Refining a nanobody against a Marinitoga thioesterase-like protein

The target is a fluoroacetyl-CoA-specific thioesterase-like domain-containing protein from Marinitoga.

Target sequence: MMEVSWGKVKELEGKEFNYSFNVNDEGFLWSEKEDYKNFNLLSTTALLEELFRASTELLEPYIPNHVAVVSSARINHIAPTPYGFKVFMKIKVIYVKENKIKFFAEVYDEMEKIAEAEFKKVIVNRIALKRRTNEKSSKII

Starting nanobody, numbered sequentially along the chain: QVQLVESGGGMVQPGGSLRLSCAASGFTVNYNLMSWVRRAPGKGPEWVSTIKPFDVKIDYADSVKGRFTISRDNAKNTLYLQMNSLKPEDTALYYCAKYQGSFFDTKYYWGQGTQVTVSS

All structures and binding outcomes here are computed predictions, not laboratory measurements.

1. The first round makes the swaps F54L and V56H in the nanobody's CDR2. F54 rests against target F88, while V56 only grazes target F88 and E110. Binding is predicted to deteriorate versus the starting design, which remains the current lead. The variant cannot be placed reliably on the target, so its contacts offer no explanation.

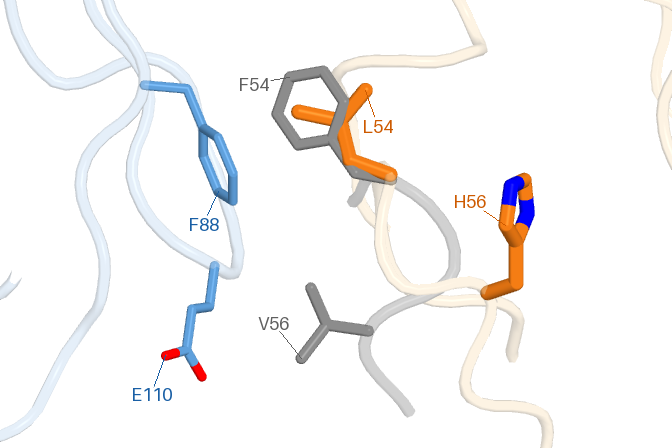
F54L and V56H beside target F88 and E110, with old side chains in gray, new ones in orange and target residues in blue. The close-ups each come from a single predicted structure, whose polar contacts are dashed; the text goes by what most predictions agree on, which may be fewer bonds.

2. K52R and P53A also change CDR2, where K52 forms a salt bridge with target E110 and P53 lies against target E110 and M111. The pair is expected to improve binding greatly, and the variant becomes the current lead. R52 keeps the salt bridge, and both it and binder V56 now press against E110. A53 gains a backbone-to-backbone hydrogen bond with the same glutamate. Alanine has the amide hydrogen that proline lacks, which plausibly allows this bond, although either swap may contribute to the gain.

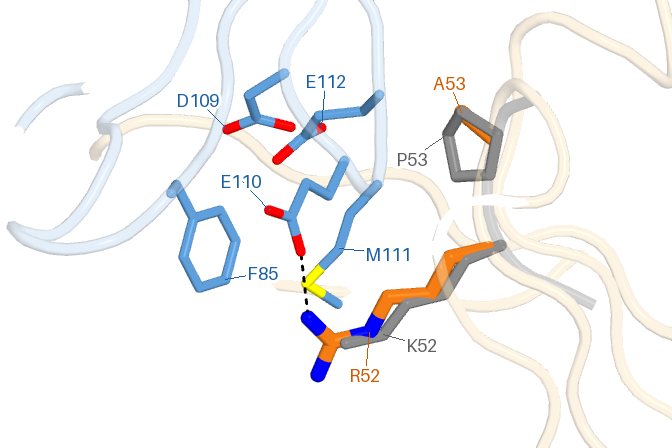
K52R and P53A with target F85 and D109 through E112.

3. Y31F in CDR1 is paired with A53I. Y31 now hydrogen-bonds to target K90 and leans on K90 and Y108, while A53 holds target E110. Predicted binding strength is far lower than for the current lead. F31 keeps the packing but has no hydroxyl for K90, and I53 keeps its backbone bond while reaching target Y108. The missing hydroxyl, crowding by the branched isoleucine, or both may be responsible.

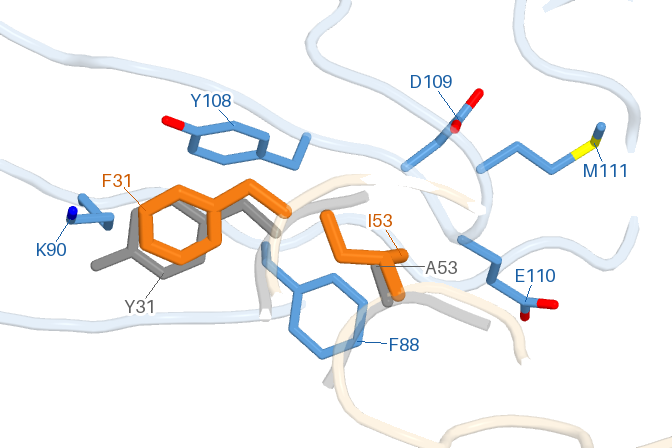
Y31F and A53I near target K90, Y108 and E110.

4. G101S and F103L alter CDR3. The backbone of G101 hydrogen-bonds to target E112, and F103 covers target H77, I78, A79 and P80. The computed result is a regression from the current lead. S101 adds a hydrogen bond to E112, but L103 only brushes H77, I78 and P80. Leucine probably covers too little of a patch that suits a broad ring.

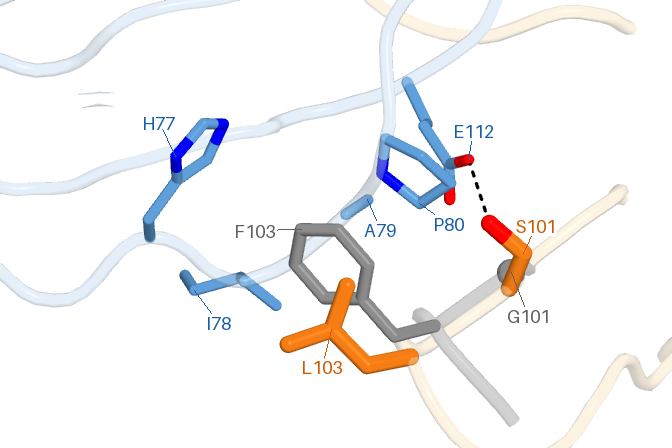
G101S and F103L with target H77 through P80 and E112.

5. R52N replaces the arginine paired with target E110, and Y99K replaces a CDR3 ring lying on target M111 and E112. Modelled binding deteriorates versus the current lead. The salt bridge disappears and both new side chains make only glancing contact, although binder Q100 gains a hydrogen bond to the backbone of target K113. Asparagine is short and neutral, and lysine has no flat face, so either could loosen the grip on this loop.

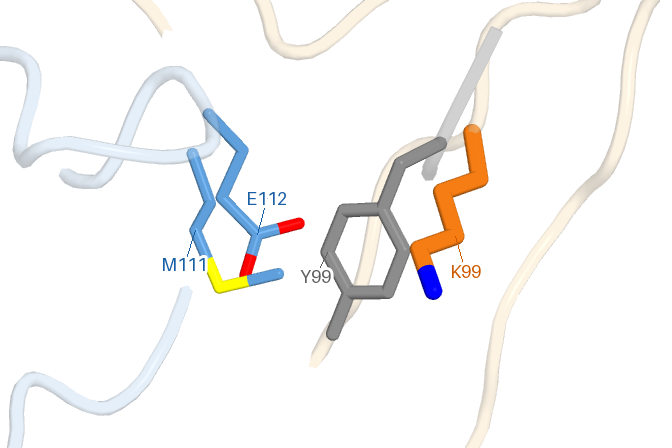
Y99K beside target M111 and E112.

6. Y31F now accompanies A53P, changing the residues that hydrogen-bond to target K90 and to the backbone of target E110. These swaps are expected to weaken binding severely relative to the current lead. No dependable bound arrangement emerges. Both swaps remove a hydrogen-bond donor, which is a reasonable explanation but rests on chemistry alone.

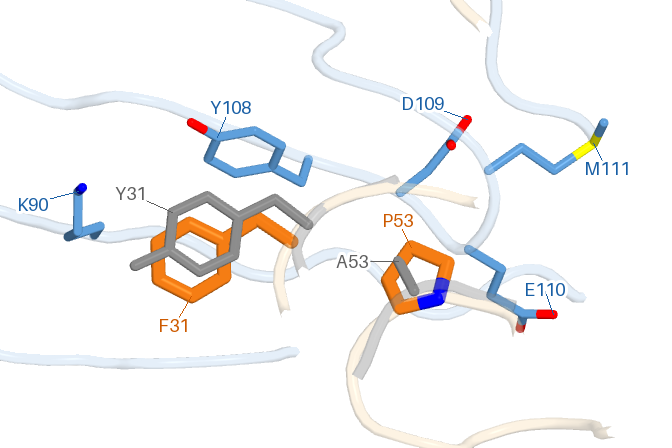
Y31F and A53P with target K90 and Y108 through M111.

7. This round combines Y31F with S102L in CDR3. Y31 engages target K90 and Y108, whereas S102 merely skims target I78, A79 and P80. Binding strength seems lower in the prediction than for the current lead. L102 remains peripheral, and F31 again keeps its packing without the bond to K90. Every variant with F31 has fallen behind, which suggests that the hydroxyl matters, though none tests it alone.

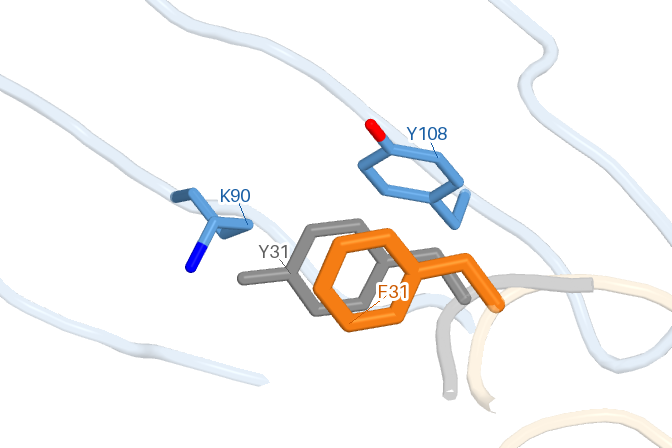
Y31F beside target K90 and Y108.

8. S102W and F103N shift the aromatic ring by one position. S102 sits at the fringe of the target's H77 to P80 patch, which F103 covers. The computed result is essentially no change from the current lead, which is kept. N103 retains only a faint contact with target I78, while W102 settles on A79 and P80. A backbone bond to target E112 now comes from W102 instead of G101. The new ring may make up for the loss of the old one.

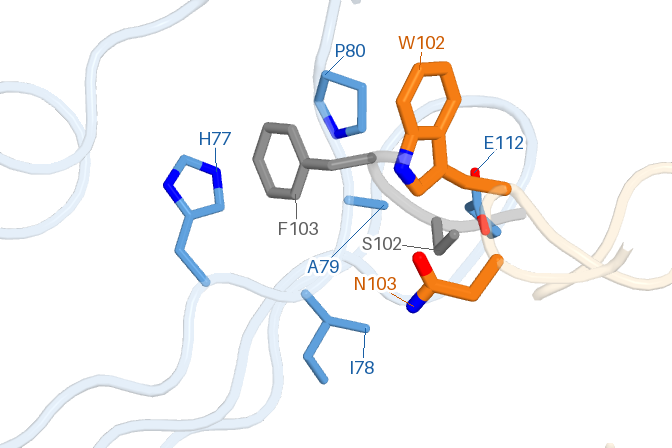
S102W and F103N with target H77 through P80 and E112.

9. R52Y and G101R replace the salt-bridge partner of target E110 and the glycine whose backbone bonds to target E112. Binding is predicted to deteriorate versus the current lead. Y52 lies against target E110 and M111 but cannot pair charges. R101 keeps the backbone bond without forming a salt bridge, and binder Y99 slips off E112. The arginine apparently adds too little at its new position to repay these losses.

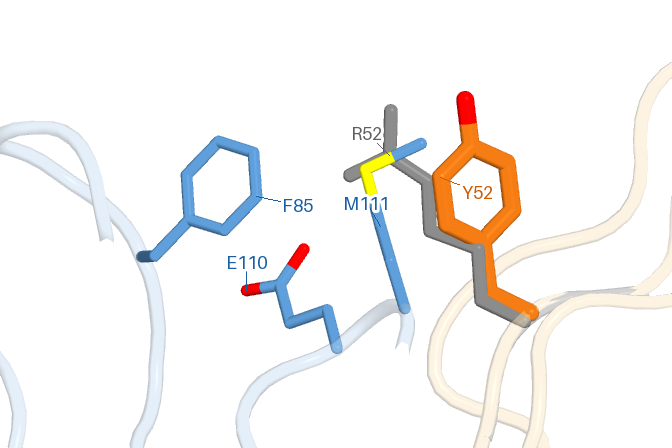
R52Y near target F85, E110 and M111.

10. R52Y is next joined by G101Y, again changing the residues that hold target E110 and E112. The pair is expected to leave binding about as it is, and the current lead stays. Y52 rests on target M111, while Y101 keeps the backbone bond and lays its ring against E112. Binder Y99 loses its packing against both. The comparison with round 9 suggests that tyrosine suits position 101 better than arginine here, and that new packing can offset a lost salt bridge.

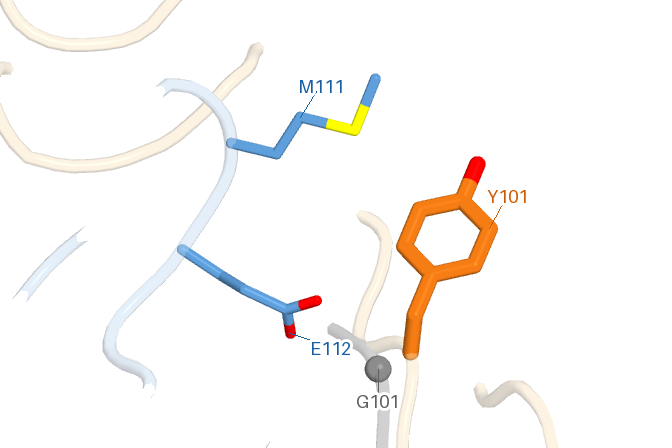
G101Y beside target M111 and E112.

11. G101S is combined with F103W. G101 reaches target E112 through its backbone, and F103 spans target H77 to P80. Predicted binding strength is higher than for the current lead, so both swaps are carried forward. S101 adds a side-chain hydrogen bond to E112. W103 covers the whole patch and hydrogen-bonds to the backbone of H77, as its ring NH allows. The same serine accompanies a loss in round 4, so tryptophan is favored over leucine at 103, while the serine's own share is uncertain.

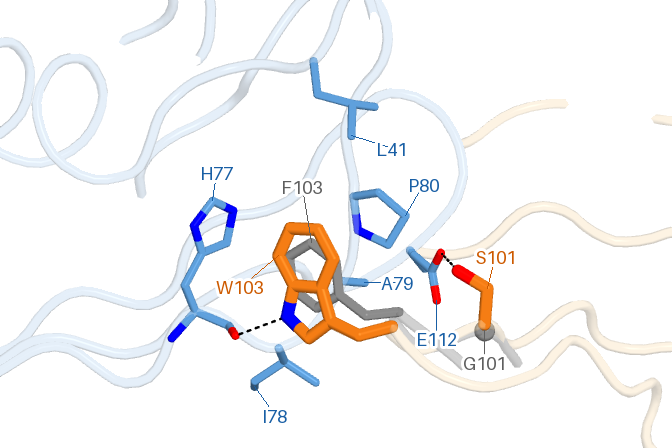
G101S and F103W with target L41, H77 through P80 and E112.

12. Y31G removes the side chain that meets target K90 and Y108, and A53H enlarges the one beside target E110. The prediction is a large regression from the current lead. The variant finds no convincing position on the target. Losing the tyrosine and forcing a ring into the space of a methyl group are both plausible causes.

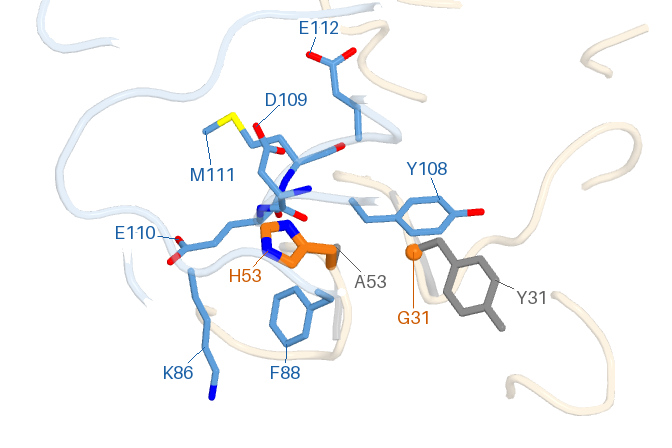
Y31G and A53H, overlaid on the earlier design's pose, near target F88, Y108 and E110.

13. L33A in CDR1 is paired with Y99F. L33 touches target M111 and shares a backbone-to-backbone hydrogen bond with it, while Y99 lies on target M111 and E112. Modelled binding improves over the current lead, and this variant takes its place. A33 and F99 preserve those contacts, and binder R52 now reaches M111 too. Trimming the side chains may let the target loop nestle closer, though the effects of the swaps cannot be separated.

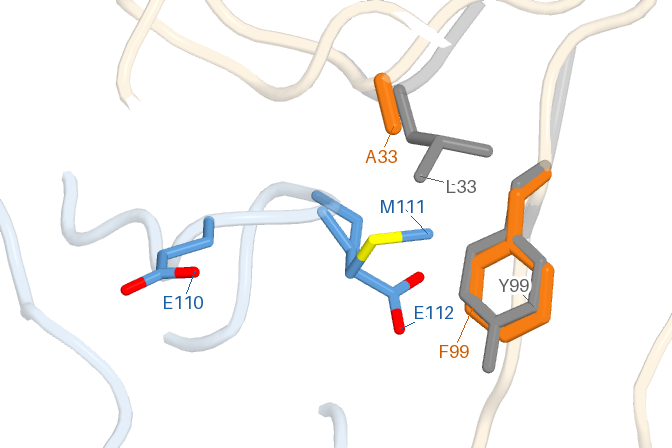
L33A and Y99F with target E110, M111 and E112.

14. N32Q changes a CDR1 residue at the edge of target M111, E112 and K113, and F54G removes a ring now resting on target F88 and Y108. The swaps are expected to weaken binding relative to the current lead. Q32 hydrogen-bonds to the backbone of M111, but G54 hardly reaches F88. Binder V56 loses its packing against F88, and binder Y31 gains contact there while losing its bond to target K90. The F54 ring probably helps hold these neighbors in place.

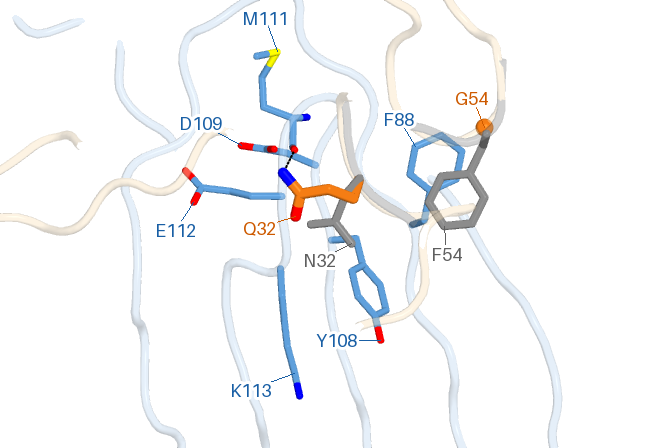
N32Q and F54G near target F88, Y108 and M111 through K113.

15. A33D and W103L change the alanine bonded to the backbone of target M111 and the tryptophan covering target H77 to P80. Computed binding strength is far lower than for the current lead. The complex is too uncertain for its contacts to be read. Leucine at 103 also accompanies the loss in round 4, and an aspartate may be unwelcome beside the target's nonpolar M111 and acidic E110 and E112.

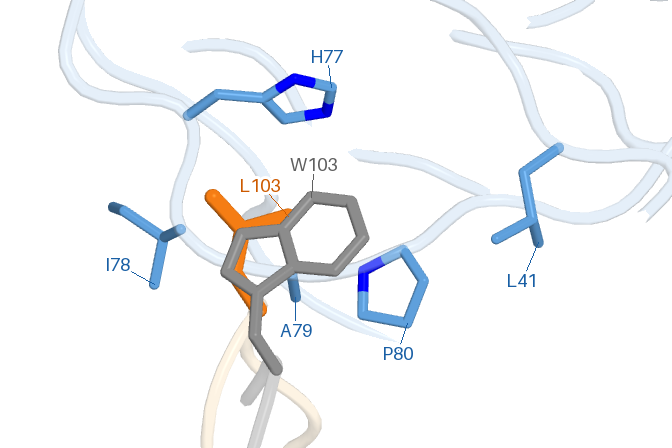
W103L, overlaid on the earlier design's pose, with target L41 and H77 through P80.

16. N32H comes with F99V. N32 lightly contacts target M111 through K113, and F99 sits against M111 and E112. The modelled result is a regression from the current lead. H32 leans on E112, and binder Q100 gains packing against E112 and hydrogen bonds to it and to the K113 backbone, but V99 only grazes E112. As in round 5, added contacts nearby do not seem to replace a ring at 99.

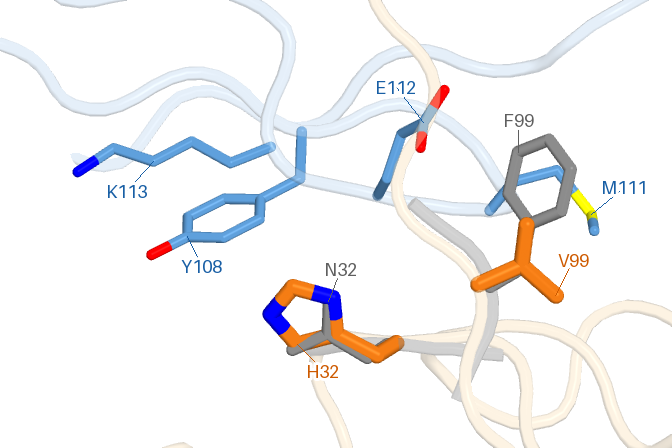
N32H and F99V with target Y108 and M111 through K113.

17. A53P and S101G restore starting residues. A53 hydrogen-bonds to the backbone of target E110, and S101 holds target E112 through both backbone and side chain. Binding is predicted to deteriorate sharply versus the current lead. P53 loses the backbone bond and G101 the side-chain bond, although binder Q100 gains one to E112. Binder Y31 also loses its bond to target K90, and binder R52 its packing against target E110 and M111. This roughly reverses the contact changes of round 2, suggesting that proline unsettles the surrounding interface, though the lost serine may contribute.

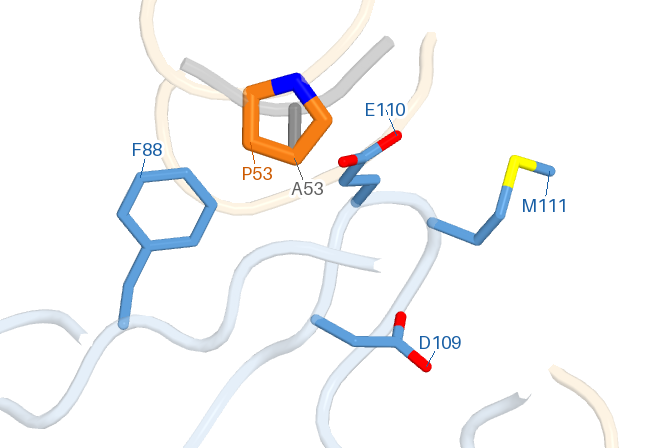
A53P near target F88 and D109 through M111.

The best design overall comes from round 13 and carries L33A, K52R, P53A, Y99F, G101S and F103W. It is predicted to bind far better than the starting nanobody, and its interface is modelled with confidence.

Final sequence: QVQLVESGGGMVQPGGSLRLSCAASGFTVNYNAMSWVRRAPGKGPEWVSTIRAFDVKIDYADSVKGRFTISRDNAKNTLYLQMNSLKPEDTALYYCAKFQSSWFDTKYYWGQGTQVTVSS

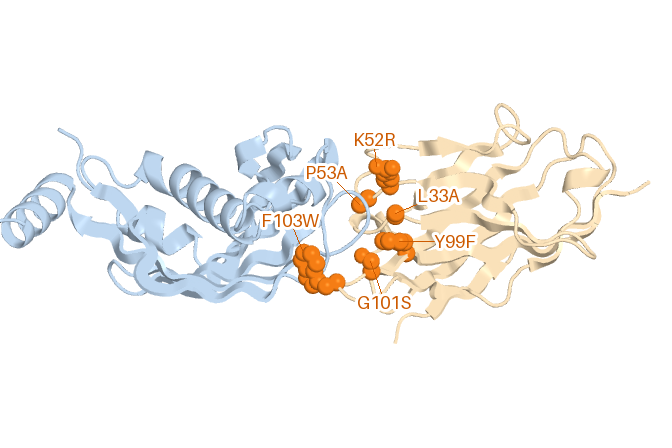
The final complex, with the target in pale blue, the nanobody in pale orange and side chains that differ from the start as orange spheres.

The predictions favor a binder that grips the target's E110 to E112 loop through both backbone and side chains. Alanines at binder positions 33 and 53 pair with the backbones of target M111 and E110. Arginine at 52 complements the charge of E110, although a variant with tyrosines at both 52 and 101 keeps pace. Position 99 suits an aromatic ring against M111 and E112, and serine at 101 offers E112 an extra hydrogen bond.

Around that loop, the predictions favor aromatic side chains: tyrosine at 31 for target K90 and Y108, phenylalanine at 54 for target F88 and Y108 with binder V56 alongside, and tryptophan at 103 across target H77 to P80. They disfavor proline or bulky residues at 53, aspartate at 33, loss of the hydroxyl at 31, and removal of the rings at 54, 99 or 103, though tryptophan at 102 may stand in for the last. Because the swaps all come in pairs, these preferences for single positions remain inferences.